An arginine with acidic neighbours stood out on the largely helical face of the target, a DUF4890 domain-containing protein from Chryseobacterium sp. CH21. The structures and binding changes described here were all computed, and none was measured.

The target sequence: MSCSGDKKKGIDYNKFKTEVKLTAEQEKSFNEITAKYQQLQEQNFQAAKAQGGNMDRVALGIKNEELRAQQSIEMATVLDAPQMEKFNKFIDEIPEKDRDMTMHC

The starting nanobody: QVQLQESGGGLVQPGGSLRLSCAASGSISSNSYMGWYRQVPGKERELVATIKPYGSTAFADSARGRFTISRGNAKNTVYLQMNNLKPEDTAVYYCWSLDTSPPASETWGQGTQVTVSS

With each chain numbered sequentially, rather than by an antibody scheme, that arginine was R68. The nanobody's CDR2 met target E65 and D92, while CDR3 lay across a more hydrophobic stretch including A69, I73, A76 and M84.

The first candidate combined the binder substitutions Y33W in CDR1 and K52R in CDR2. The tyrosine had grazed target R68 and S72, and the lysine had formed a salt bridge with E65. Predicted affinity increased, and this became the parent sequence. W33 rested against target E65, R68 and A69, R52 bridged both E65 and D92 despite lying near R68, and binder T50 gained a hydrogen bond to E65. The broader ring or arginine's ability to span carboxylates could have been responsible.

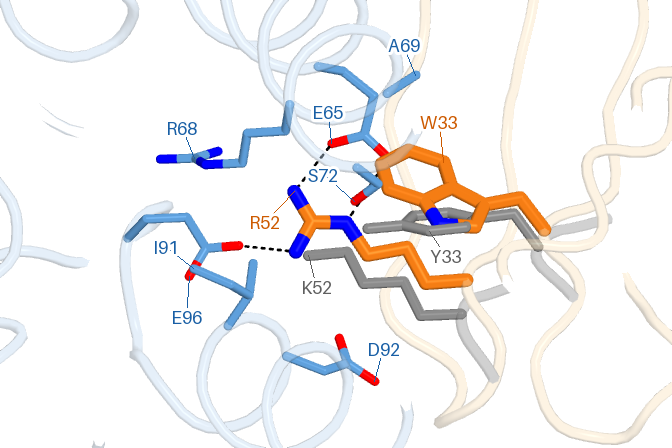
Y33W and K52R near target E65, R68 and D92, with old side chains gray, new ones orange and target residues blue. The close-ups each come from a single predicted structure, whose polar contacts are dashed; a bond that most other predictions lack is treated as absent in the text.

S56G removed a CDR2 serine that hydrogen-bonded to target D92. It was predicted to be tolerated, with no real change, so the parent sequence stayed. Glycine only brushed D92, suggesting that this bond contributed little.

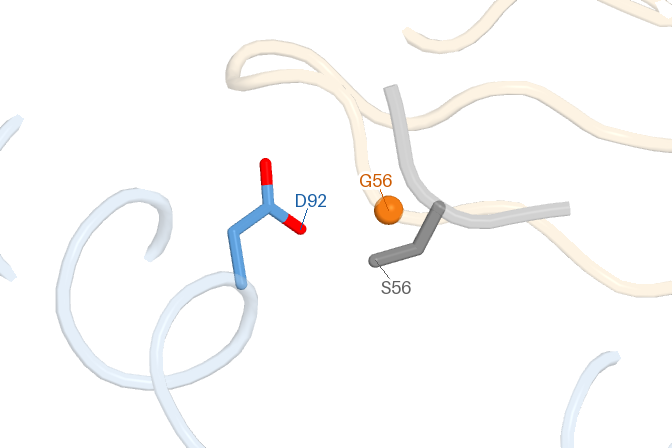
S56G beside target D92.

Next came N31D, R52K, W96V and L98A. N31 in CDR1 had skimmed target E85 and N88, R52 had held E65 and D92, and CDR3's W96 and L98 had together covered A69 and I73. The calculation strongly disfavored the set and found no reliable pose. Smaller hydrophobic side chains and an acid near E85 were both plausible causes.

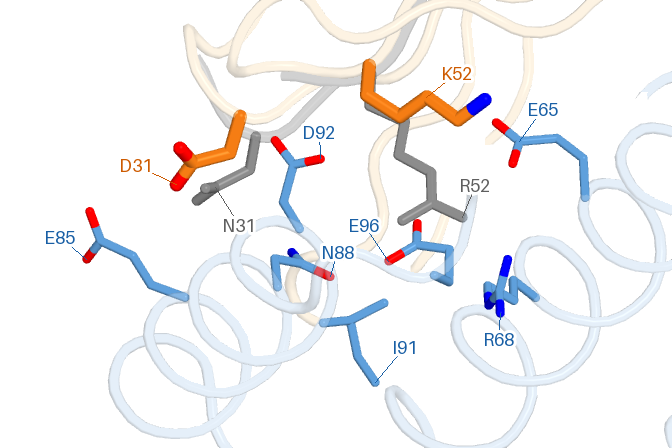
R52K and N31D with target E65, E85, N88 and D92.

R52N, F59P, T100Y and E106F replaced the bridging arginine, a CDR2 phenylalanine grazing target V58 and I62, and CDR3 residues that hydrogen-bonded to N88 and leaned on I73, respectively. This candidate was predicted to bind much more weakly. In a different pose, Y100 bonded to target S72 and the R68 and A69 backbone, F106 met I73 and A76, and N52 hardly reached E66. These contacts apparently could not replace the salt bridges.

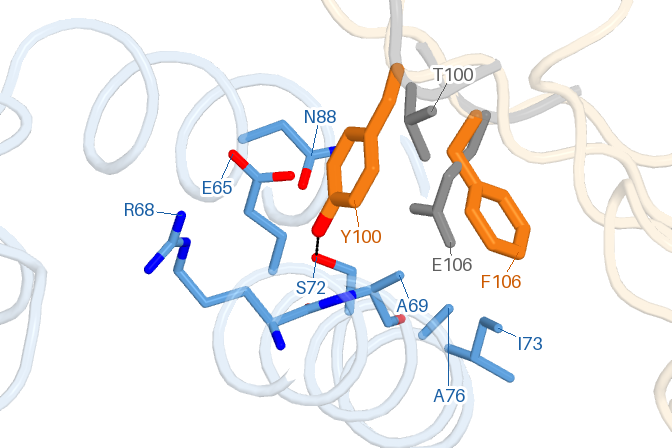
T100Y and E106F with target R68, A69, S72, I73 and A76.

Within CDR3, P102R and A104L changed a proline nestled among target A76, D80, A81 and M84 and an alanine against I73. The pair was expected to hurt considerably. No dependable pose emerged, perhaps because the larger side chains crowded the loop off this surface.

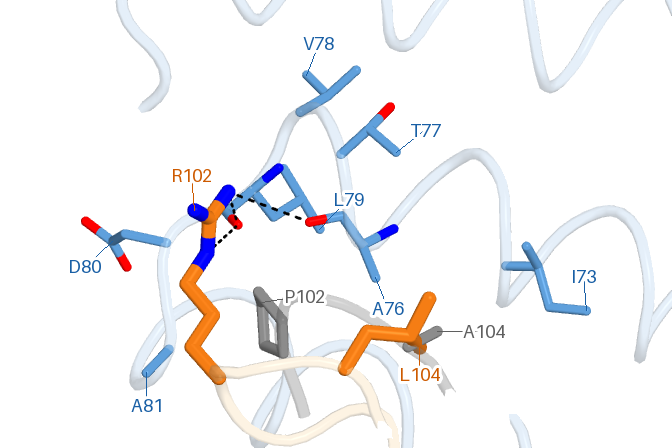
P102R and A104L near target I73, A76, D80 and A81.

S101T altered a CDR3 serine with no lasting target contact. It was predicted to be advantageous and was carried forward. T101 only brushed target A81, but neighbouring T100 gained packing against M84, so the branched side chain may have steadied the loop.

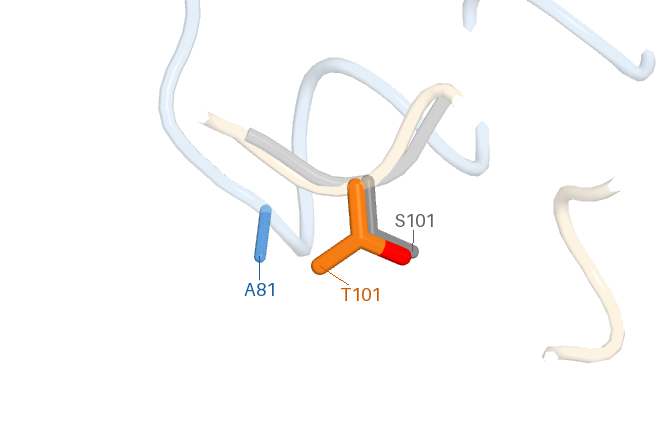
S101T beside target A81.

W33F came with P53F, Y54D and F59P in CDR2. W33 had covered target E65, R68 and A69, and Y54 had lain against N88, K89 and D92, with a backbone hydrogen bond to D92. P53 and F59 had grazed D92 and I62, respectively. The calculation favored this candidate, which became the parent sequence. F33 packed against target R68, D54 scarcely met D92, and F53 and P59 made no stable contact. Binder N31 gained a hydrogen bond to N88 and T50 a backbone bond to E65, while R52 left E65 and the like-charged R99, pairing with D92 alone. Since the substituted residues touched less, the benefit may have come from their neighbours settling differently.

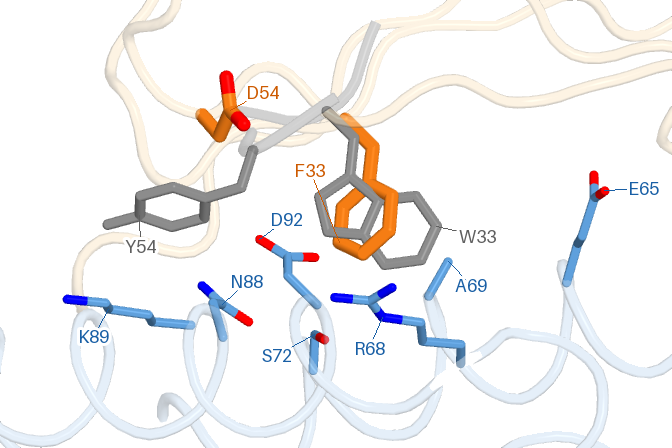
W33F and Y54D with target E65, R68, N88 and D92.

R52N and P102I removed the salt bridge to target D92 and the proline against A76, D80, A81 and M84. Predicted affinity decreased sharply. The binder adopted another pose, with N52 against target Q43 and I102 without a steady partner, suggesting that one or both old residues had fixed its orientation.

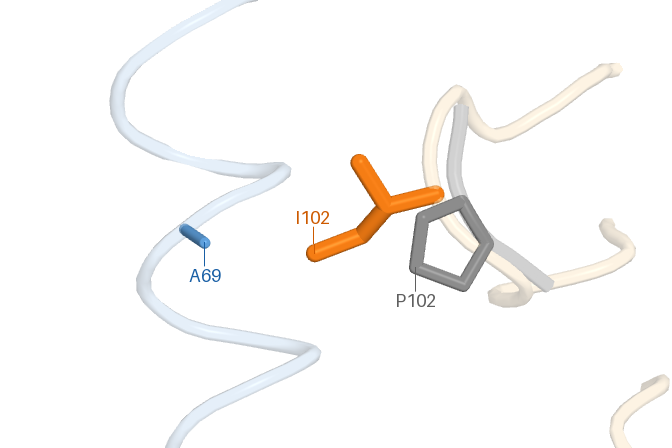
P102I with target A69.

T50I replaced the CDR2 threonine bonded to target E65, and L98R the leucine on A69 and I73. Together they were predicted to be very damaging, and the binder could not be placed reliably. Isoleucine lacks the bonding hydroxyl, and arginine probably suited the nonpolar patch poorly.

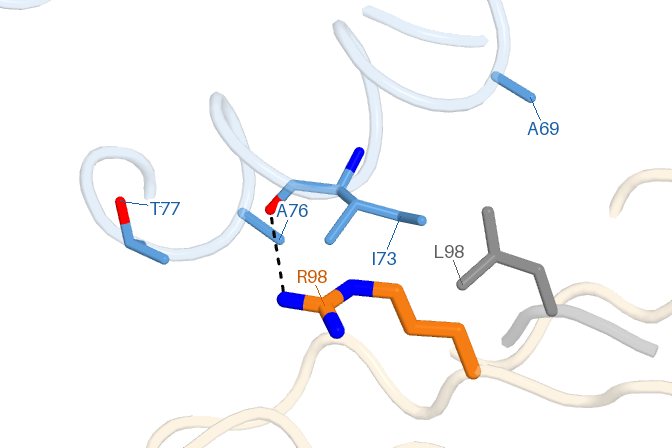
L98R near target A69 and I73.

F33W and R52K exchanged the ring on target R68 and the partner of D92 for close relatives. Much weaker binding was predicted, with no settled pose. Both residues had appeared in earlier parent sequences, so their effects probably depended on the surrounding substitutions.

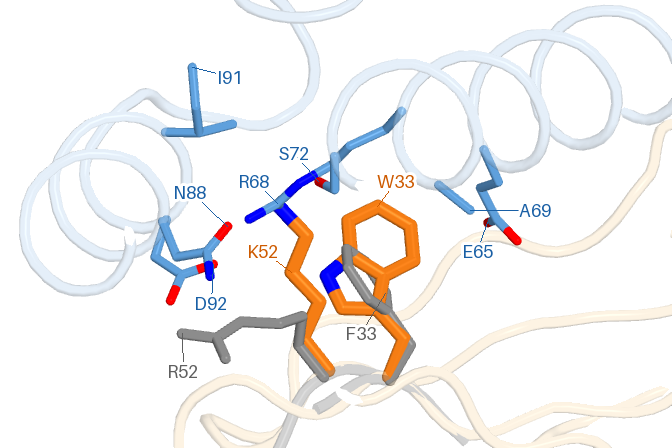
F33W and R52K around target E65, R68 and D92.

Another candidate carried N31V, F33S, R52V and T101R. N31 had contacted target E85 and N88, F33 and R52 had engaged R68 and D92, and T101 had skimmed A81. The set was heavily disfavored by the calculation. Its pose was uncertain, plausibly because a hydrogen bond, a ring and a salt bridge went at once.

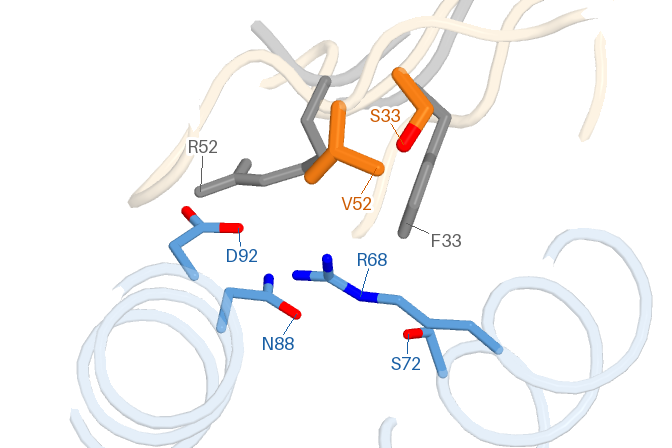
R52V and F33S with target R68, S72 and D92.

F33Y alone added a hydroxyl to the ring lying against target R68. Predicted affinity decreased steeply. Y33 left R68 and only grazed S72. Although binder E106 gained packing on I73, T50 lost its backbone bond to E65, and framework R64 lost salt bridges to E65 and E96. The hydroxyl seemingly could not fit without disturbing the wider interface.

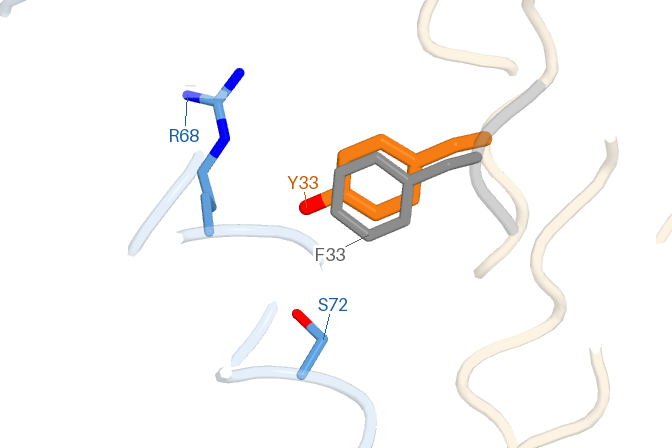
F33Y beside target R68 and S72.

R52Y and P102L put a ring in place of the partner of target D92, and leucine in place of the proline by A76 and M84. This was expected to hurt badly. No trustworthy pose remained, and either lost charge or lost loop rigidity might have explained it.

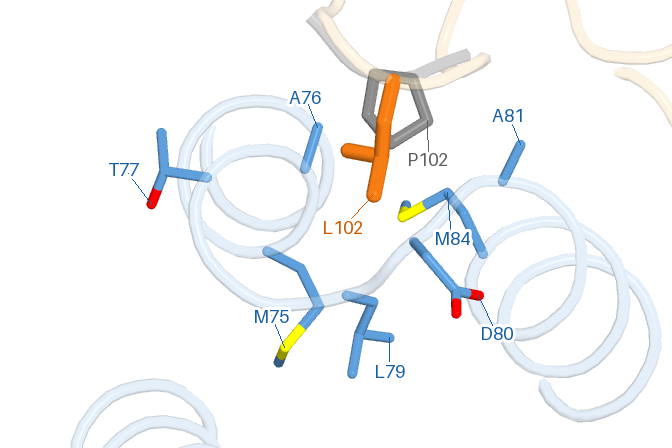
P102L among target A76, D80, A81 and M84.

N31S, F33Y, R52M and E106M changed residues that met target N88, R68, D92 and, faintly, I73. The candidate was predicted to bind far more weakly and lacked a convincing pose. F33Y might have sufficed, given its effect alone.

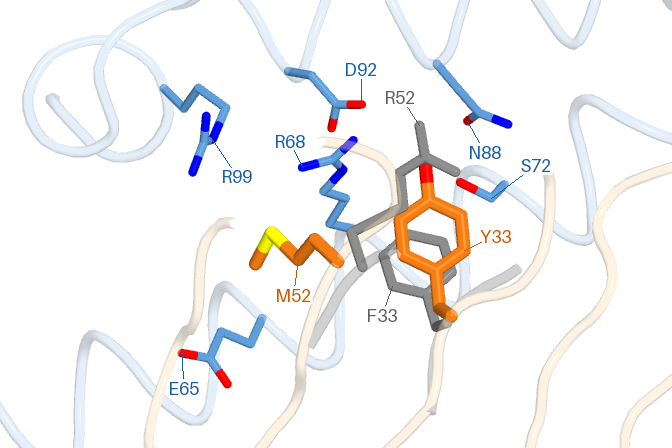
F33Y and R52M near target R68, S72 and D92.

T50L and P102V placed aliphatic side chains where threonine had bonded to target E65 and proline had fitted against A76, D80, A81 and M84. The calculation strongly disfavored them, leaving the placement unresolved. Added hydrophobicity apparently did not make up for the hydroxyl or the proline's shape.

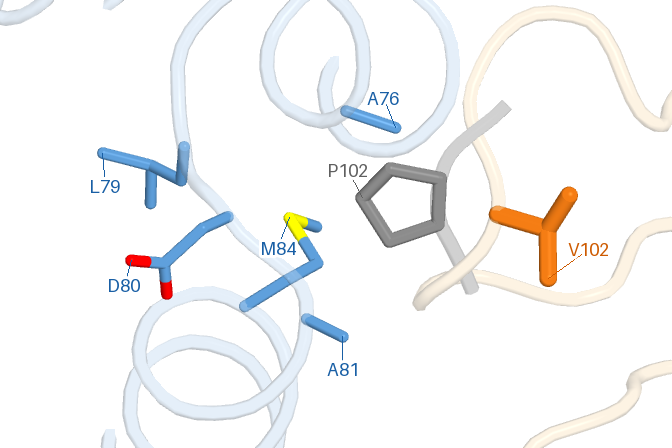
P102V with target A76, D80, A81 and M84.

N31D, F33E, R52H and L98K altered the charge at positions facing target E85 and N88, R68, D92, and the A69 and I73 patch. They were predicted to be severely damaging, with no clear pose. Glutamate could in principle have paired with R68, but new acids were probably unwelcome on this acidic face.

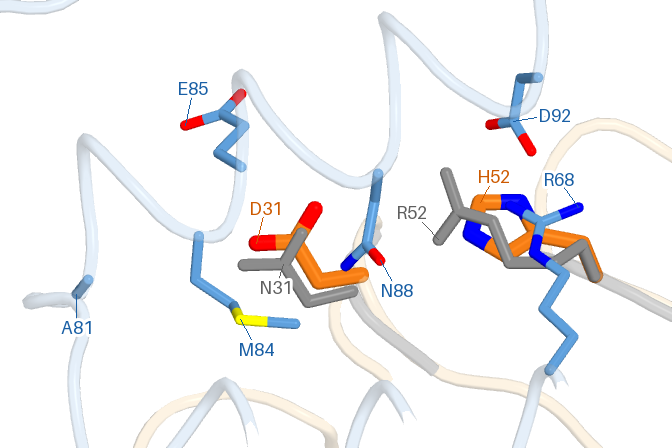
R52H and N31D near target R68, E85, N88 and D92.

N31R, L98A, T100N and T101V replaced both hydrogen-bond partners of target N88, the leucine on A69 and I73, and the threonine near A81. Predicted affinity decreased greatly. Without a reliable pose, lost bonding to N88 and thinner CDR3 packing were only possible explanations.

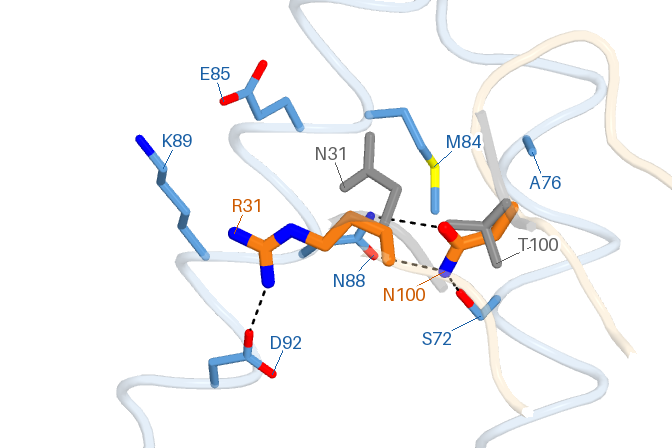
T100N and N31R with target S72, M84, E85 and N88.

F33I, R52H, D54N and L98G changed the ring on target R68, the salt bridge and a glancing contact to D92, and the cover over A69 and I73. The combination was expected to hurt substantially and gave no firm pose, perhaps through losing both packing and positive charge.

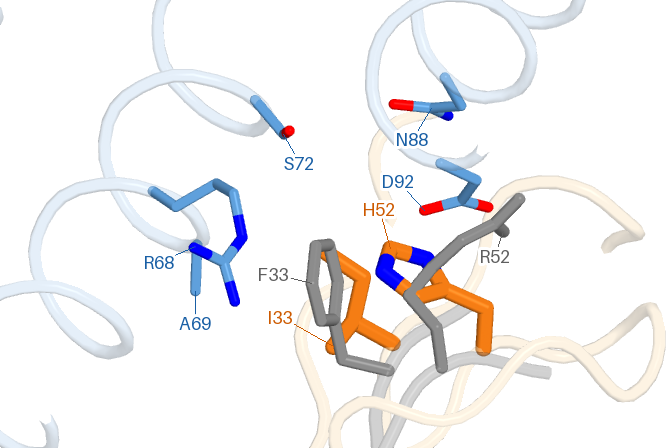
R52H and F33I around target R68, A69 and D92.

The best design was therefore the seventh candidate, predicted to bind far more tightly than the start and differing from it by Y33F, K52R, P53F, Y54D, F59P and S101T.

Its sequence: QVQLQESGGGLVQPGGSLRLSCAASGSISSNSFMGWYRQVPGKERELVATIRFDGSTAPADSARGRFTISRGNAKNTVYLQMNNLKPEDTAVYYCWSLDTTPPASETWGQGTQVTVSS

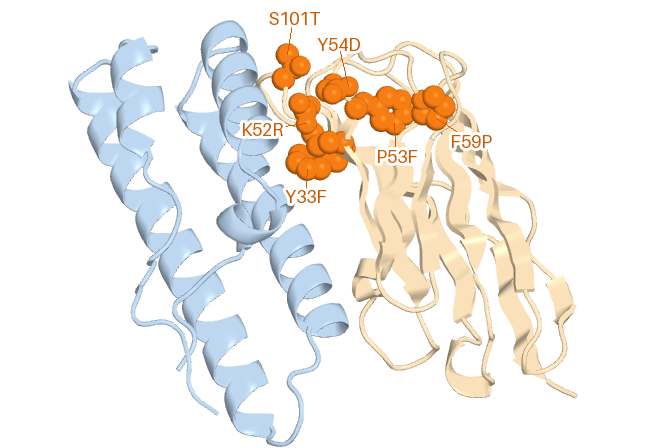
The whole final complex, with the target pale blue, the binder pale orange and side chains differing from the start as orange spheres.

The predictions favored a binder that met the target's acids with arginines and hydrogen bonds: R52 facing D92, R64 facing E65 and E96, and T50 bonded to E65. Small polar N31 and T100 served target N88, and phenylalanine at 33 lay against R68. Nonpolar packing came from framework L47 near target I62, W96 and L98 over the A69 and I73 patch, and P102 by A76 and M84, with threonine preferred to serine at 101.

The clearest thing to avoid was tyrosine at binder position 33 in the final setting. Every candidate that replaced N31, T50, R52, L98 or P102 was also strongly disfavored by the calculation, although none of those positions was changed alone, so their individual importance remained an inference.